# Fitting a minibinder to the surface of C2CD3

The surface this binder covers on human C2 domain-containing protein 3 (C2CD3) combines a short helical stretch, several strands and the loops beside them. It offers a mixture of nonpolar side chains, polar side chains and backbone groups.

The target sequence: SSGLLDVGLRYRRSPRTAEGVLAARTVSISVQIIRACGLQAAAKALAEREPALQFSATVGVNASVTTHLSFLPQGEQRRTHPVACSFCPEFSHHVEFTCNLVTQHCSGEACFLAELLEFAEVIFAVYHENTKSASDIISIESCKEYLLGVVKVPTKELLIKRSGITGWY

The starting minibinder, 80 residues long: SEKVFIYVRGDDPEKLWEIAKKVAEEAAKLGLEFIVEYDPKTGTLIILVTGDSPEELEKAVELAKEIAEKYGAKVEVRRE

Predicted starting complex, target first:
């Protein structure tokens, strides 16, 4: 394996203050991005593709992770803080996606969040963050970030497991 | 949030990377966010610090300067 990501997913209902309308209720899908490991191979492959990038075999990458819930627009993705100089970064990062329990399909039809979760995924993308994108000091054409790997975790188990989903992927 | 760039220059790239590793270790203990890169054309280690608190940014700058100076490296700071 080229690397692993330690994550957790949970499905939580918002607290209620009154007996409510089910169609108006919201839920939180909580995502924990705990840590990664084994990024050495991905970093090496990146260095071969982008020879201007410099990596030390003993230091590591500037890692960050984006999280995207597949049925939400790409603009709803979230990003961790960067963790510098590691092949085994510890993020201890938490994001929440607030979703309506009843929502509308792209066709305009109402549907339950459970119908979306049956086929959805949480998509994690692990990046090396490039200082050049924050400054033009080194190169005019350098990229802001470089993809190290992608992890996809199906959400359907959230429909069954009350404690959520956790583990290495 | 504000950005500070710290340029660390020296003759030995291995020493520069050792500086980077020590800065990252201390930053993790303090909950500070750094990213680090090396420019071989100029022999410069580039440390980018971002934050919302000027006090925490200055702590990060002083941390990086202290570590770099212990290794005899020259340090230049540019605030954005």

The structures here are computed, and every effect on binding is a prediction drawn from them rather than a measurement. Each round applies one or more changes to the best binder so far, called the template. Changed residues always belong to the binder.

## The first helix and the central strands

Round 1 makes p.Ala24Leu + p.Ala28Arg + p.Phe34Val, two changes in the binder's first helix and one in its second strand. The starting design has no reliable placement on the target, so the old residues have no contacts to describe. Following these changes, the binder is predicted to bind more weakly. It cannot be placed reliably either, which leaves the decline unexplained, and the start remains the template.

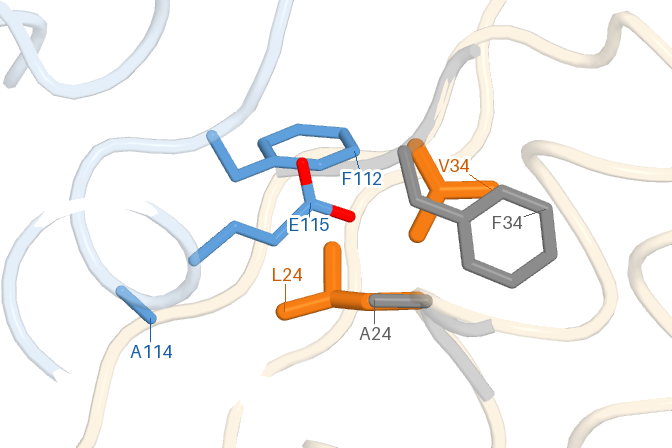
Close-up of p.Ala24Leu + p.Phe34Val with the old binder overlaid on the new pose, showing old side chains in gray, new ones in orange, and the target's Phe112, Ala114 and Glu115 in blue. Throughout, dashed lines are the polar contacts of just the one model drawn; the discussion ignores those that don't recur across predictions.

Round 2 makes p.Glu33Tyr + p.Glu37Thr + p.Val49Ile in the second and third strands, again with no old contacts to go on. In this variant, the modeled association with the target is far stronger, and it becomes the template.

The binder now has a defined position. Tyr33 rests against the target's His81 and Pro82, while Thr37 meets the target's Asn130 and Thr131 and hydrogen-bonds to the latter's backbone. Ile49 makes no lasting contact. Aromatic rings often sit well against proline, and threonine can form a close hydrogen bond without burying a charge. Both are plausible contributors, though no single change is isolated.

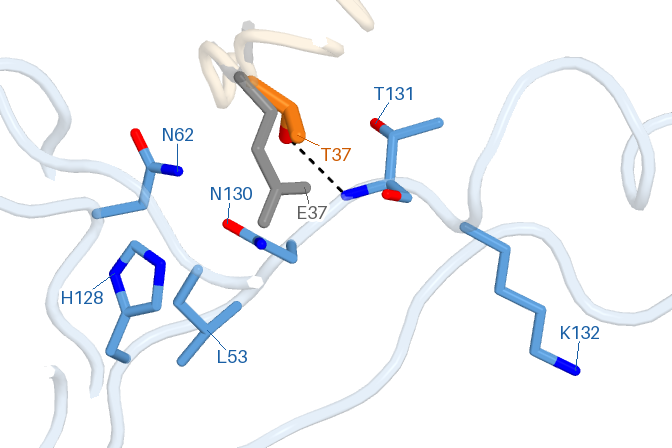
Close-up of p.Glu37Thr, with target residues including Asn62, Asn130 and Thr131.

## The first helix and binder position 34

Round 3 makes p.Pro13Trp + p.Phe34Val. Pro13, in the first helix, has no regular partner on the target, while Phe34 lies against the target's Ala84. Per the model, the pair severely impairs recognition of the target and is dropped. The variant has no dependable pose, so contacts cannot tell us why.

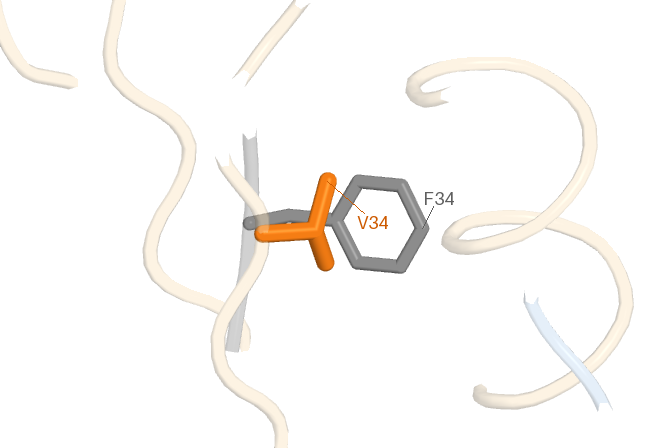
Close-up of p.Phe34Val, with no target residue near enough to draw.

Round 4 makes p.Asp11Leu + p.Pro13Phe + p.Ala24Ile + p.Phe34Val. Loop residue Asp11 and Pro13 make no consistent target contact, whereas Ala24 touches the target's Cys85 and Phe34 its Ala84. According to the prediction, this variant binds far worse than the template, which stays. The defined placement is lost, and the blame cannot be divided among the changes.

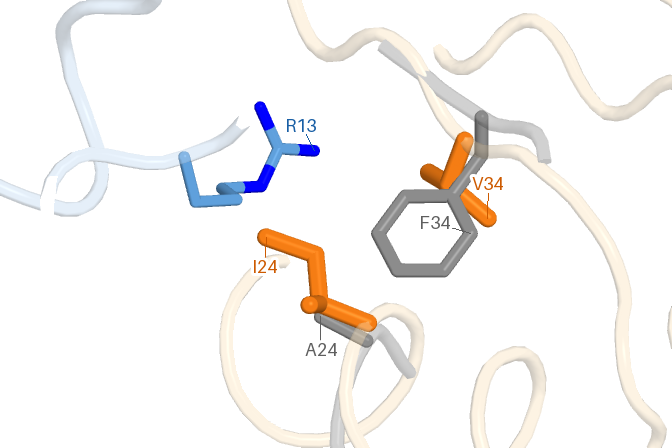
Close-up of p.Ala24Ile + p.Phe34Val, with the target's Arg13.

Round 5 makes p.Ala28Arg + p.Phe34Val, replacing a helix alanine that has no steady partner and the ring beside the target's Ala84. The predicted result is a looser binder, and the template is kept.

Arg28 reaches the target's Val83 and hydrogen-bonds to the backbone of its Ala84, which Val34 still touches. Elsewhere, the binder picks up the target's Ala134 and Ile140, but its Ile35 and Ile46 lose their contacts along the target's Glu129 to Thr131. Those losses may outweigh the gains: a new hydrogen bond has to be judged alongside the rest of the interface.

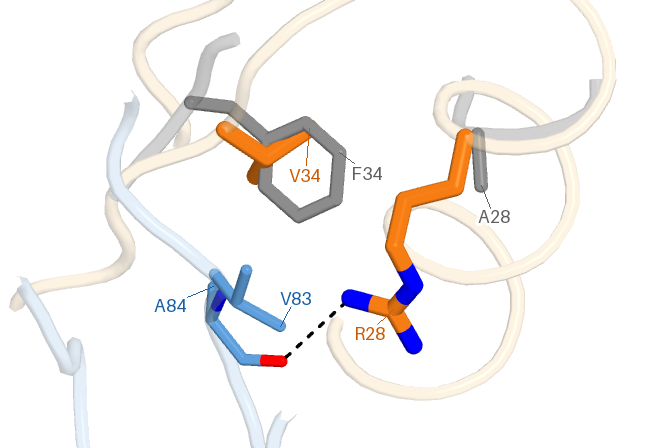
Close-up of p.Ala28Arg + p.Phe34Val, with the target's Val83 and Ala84.

Round 6 makes p.Asp12Ser + p.Pro13Trp + p.Ala28Arg, at one loop and two helix positions that have no stable hold on the target. In the model, this variant probably associates less readily than the template, and it is set aside.

Ser12 finds no partner, Trp13 only grazes the target's Thr58, and Arg28 just brushes its Val83. The binder shifts, and its Trp17, Ala24 and Ile35 lose the target's Ser56, Cys85 and Asn130, respectively. It seems to trade established packing for glancing contacts.

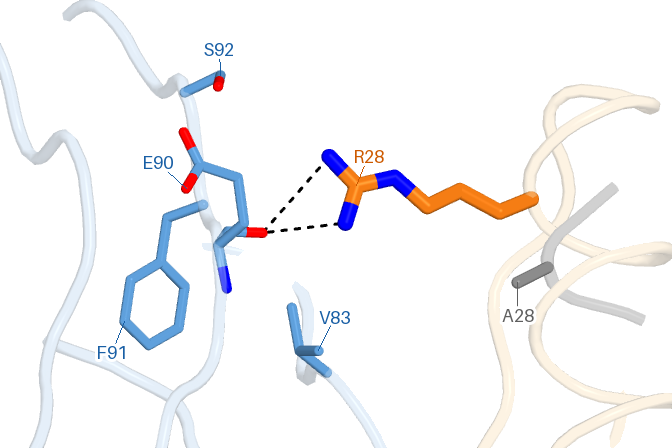
Close-up of p.Ala28Arg, with the target's Val83, Glu90, Phe91 and Ser92.

Round 7 makes p.Arg9Glu + p.Asp11Met + p.Pro13Trp + p.Phe34Val. Arg9 sits in the first strand, and of the four old residues only Phe34 steadily touches the target, at Ala84. Following these changes, the binder is predicted to bind more strongly, and all four enter the template.

Val34 keeps the Ala84 contact, and in a shifted pose Trp13, Tyr38 and Leu45 gather around the target's Phe55. Covering that aromatic ring plausibly repays the contacts lost with the target's Gln54 and Ser56. Glu9 and Met11 have no steady partners, yet they are all that separates this variant from round 3. At least one evidently matters, in a way the contacts do not explain.

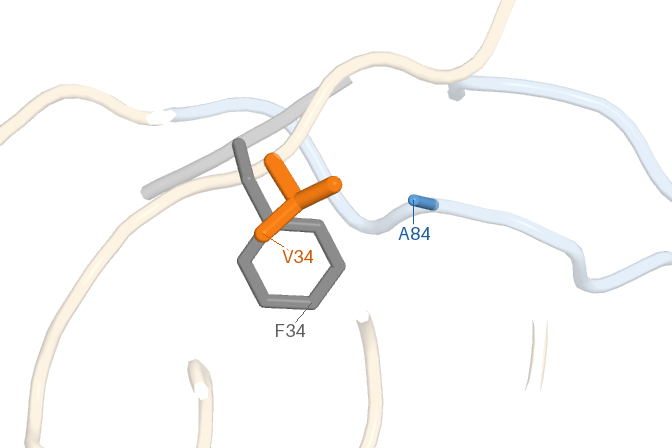
Close-up of p.Phe34Val, with the target's Ala84.

## The second strand and its neighbors

Round 8 makes p.Trp13Thr + p.Tyr33Met + p.Val36Gln + p.Thr37Ser + p.Tyr38Val. Trp13 and Tyr38 touch the target's Phe55, Tyr33 its His81 and Pro82, and Thr37 its Asn130 and Thr131. Val36 lies against the target's Cys85 and uses its own backbone to hydrogen-bond to the target's Asn62.

In this variant, the computed association is far weaker than in the template, which is retained. No trustworthy pose remains. Removing three aromatic rings and making a nonpolar contact polar probably strips away too much packing, though the individual costs are unknown.

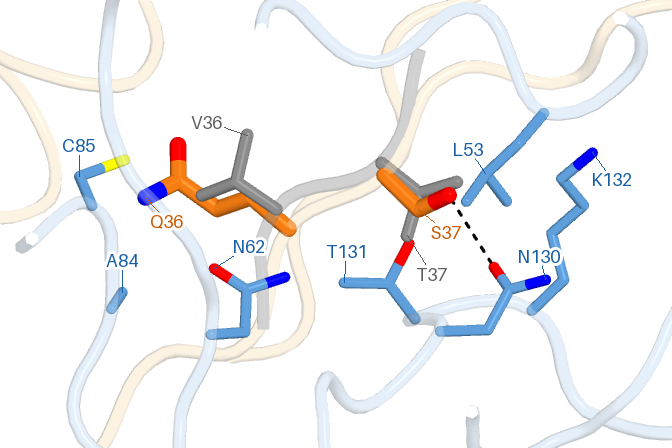
Close-up of p.Val36Gln + p.Thr37Ser, with target residues including Asn62, Cys85, Asn130 and Thr131.

Round 9 makes p.Val4Ile + p.Val8Ile + p.Asp12Ser + p.Ala24Ile + p.Ala28Arg, across the first strand, the following loop and the first helix. Only Ala24 reaches the target, now just skimming its Ala84. Per the model, the set greatly enhances recognition, and all five changes are carried forward.

Ile24 nestles against the target's Ala84 and Cys85, suggesting that it fills space alanine leaves open. Elsewhere, Phe5, Trp17 and Val36 gain contacts with the target's Ser142, Cys85 and Phe55, respectively, while Ile35 loses the target's Asn130. The other four new residues make no lasting target contact but could help through the binder's fold. Ile24 cannot take sole credit, especially as it also appears in the rejected round 4 variant.

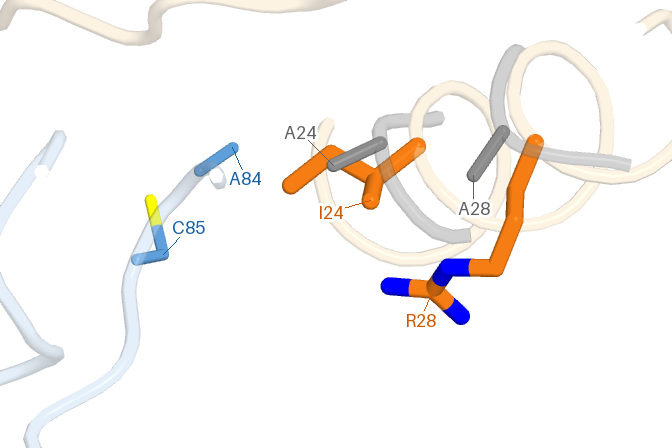
Close-up of p.Ala24Ile + p.Ala28Arg, with the target's Ala84 and Cys85.

Round 10 makes p.Thr37Tyr alone. Thr37 fits against the target's Asn130 and Thr131 and hydrogen-bonds to the Thr131 backbone. According to the prediction, the variant binds far worse, so threonine stays. The binder can no longer be placed with confidence. Both side chains carry a hydroxyl, but tyrosine holds it at the far end of a bulky ring, probably too far out to keep the same bond and fit.

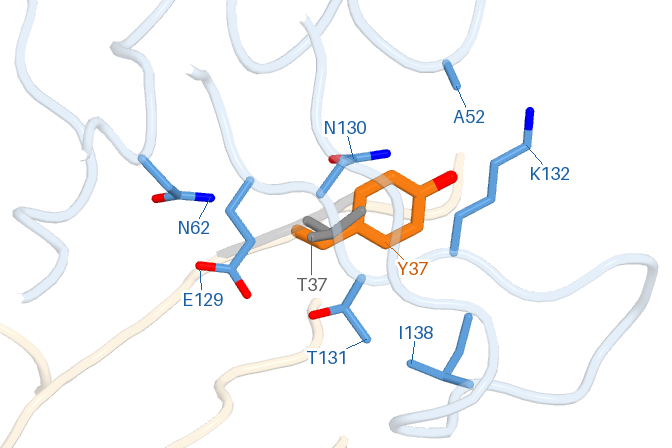
Close-up of p.Thr37Tyr, with target residues including Asn62, Glu129, Asn130 and Thr131.

## Across the sheet and along the helix

Round 11 makes p.Val75Ile in the fourth strand, where valine has no regular target contact. The predicted result is a binder about on par with the template, and the change is not kept. Ile75 has no partner either, although Ile46 gains a contact with the target's Ser133. A conservative swap outside the interface appears to matter little here.

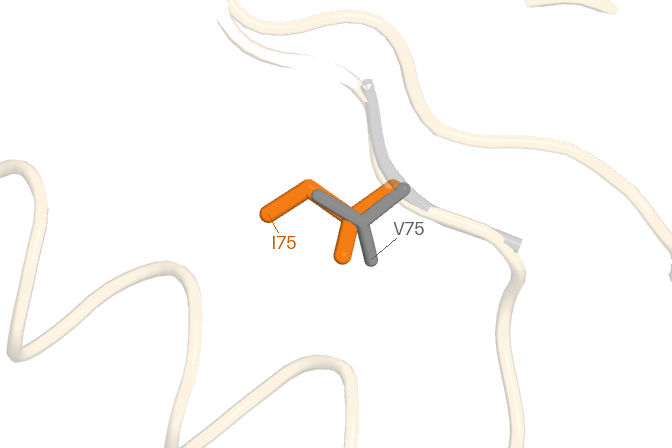
Close-up of p.Val75Ile, with no target residue within drawing range.

Round 12 makes p.Phe5Arg + p.Ile35Lys in the first and second strands. Phe5 leans on the target's Thr131 and Ser142, and Ile35 on its Asn62, Pro82 and Glu129. This variant is expected to associate far less readily than the template and is discarded.

The model finds no convincing pose. Lysine might look like a good partner for the target's Glu129, but polar residues also offer carbon surfaces for packing. Flexible, charged side chains probably fit these surfaces poorly and are costly to remove from water. Either change, or both, could be responsible.

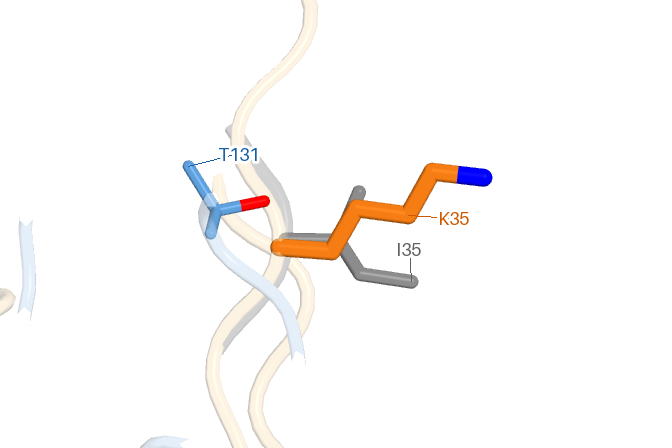
Close-up of p.Ile35Lys, with the target's Thr131.

Round 13 makes p.Glu9Arg, restoring the original residue at a first-strand position with no steady target contact. Following this change, the binder is predicted to bind about as strongly as before, and the template keeps Glu9. Arg9 also finds no partner, so the sign of this charge seems unimportant. That points tentatively to Met11 as the helpful difference between rounds 3 and 7, although the background has since changed.

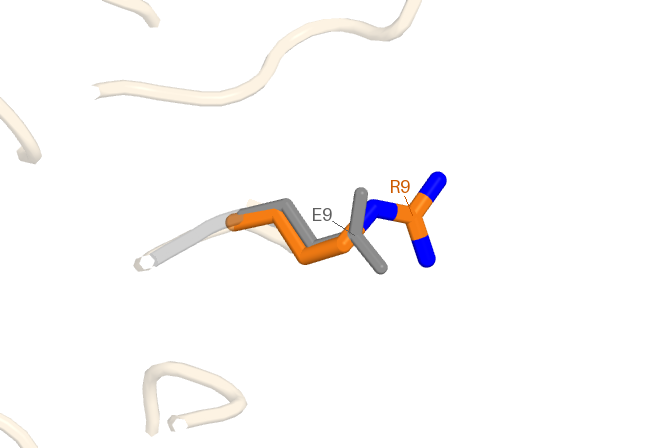
Close-up of p.Glu9Arg, with no target residue close enough to show.

Round 14 makes p.Glu25Lys in the first helix, where glutamate has no persistent contact with the target. In this variant, the modeled association is far weaker, and Glu25 stays. The pose becomes unreliable, and direct contacts offer no explanation. Reversing the charge might disturb the binder's own helix or its longer-range attraction to the target.

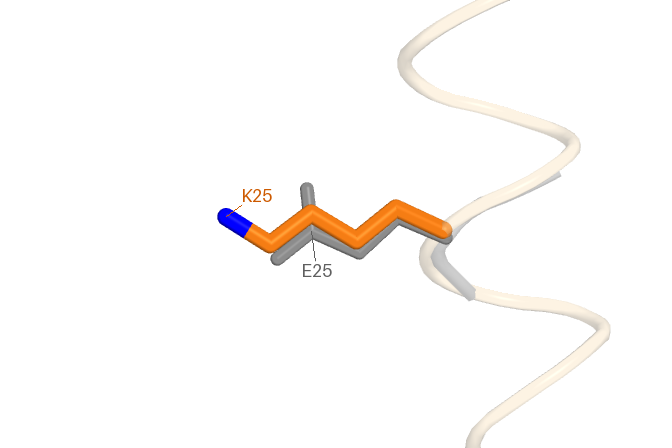
Close-up of p.Glu25Lys, with no target residue near enough to draw.

## The whole interface

The best design is the round 9 variant, which combines the changes from rounds 2, 7 and 9. It has a confidently modeled interface and is predicted to bind far better than the start.

Its sequence: SEKIFIYIEGMSWEKLWEIAKKVIEEARKLGLYVIVTYDPKTGTLIILITGDSPEELEKAVELAKEIAEKYGAKVEVRRE

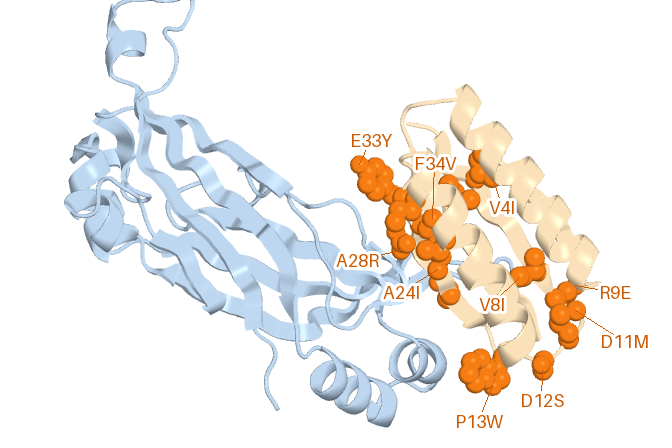
The final complex, with the target in pale blue, the binder in pale orange and side chains that differ from the start as orange spheres.

## What C2CD3 wants from a binder

The predictions favor a second strand that fits closely along the target. That means an aromatic residue at binder position 33 against the target's His81 and Pro82, and branched nonpolar residues at 34 to 36 against its Pro82, Ala84 and Cys85, with a backbone hydrogen bond to its Asn62. At 37, they favor a small hydrogen-bonding side chain, threonine, facing the target's Thr131 backbone.

Around that strand, they favor nonpolar cover. The binder's Trp13, Trp17, Tyr38 and Leu45 surround the target's Phe55, Ile24 meets its Ala84 and Cys85, and Phe5 and Ile46 meet its Thr131. The binder's Lys3 and Asp39 add hydrogen bonds to the target's Ser142 and Ser133. Most of these residues are not tested singly, and Trp13 and Val34 are favored only alongside other changes.

The predictions argue against a bulky ring at binder position 37, positive charges at 5 and 35 together, and stripping several aromatic contacts at once. They also favor glutamate over lysine at 25, even though that position has no steady contact with the target.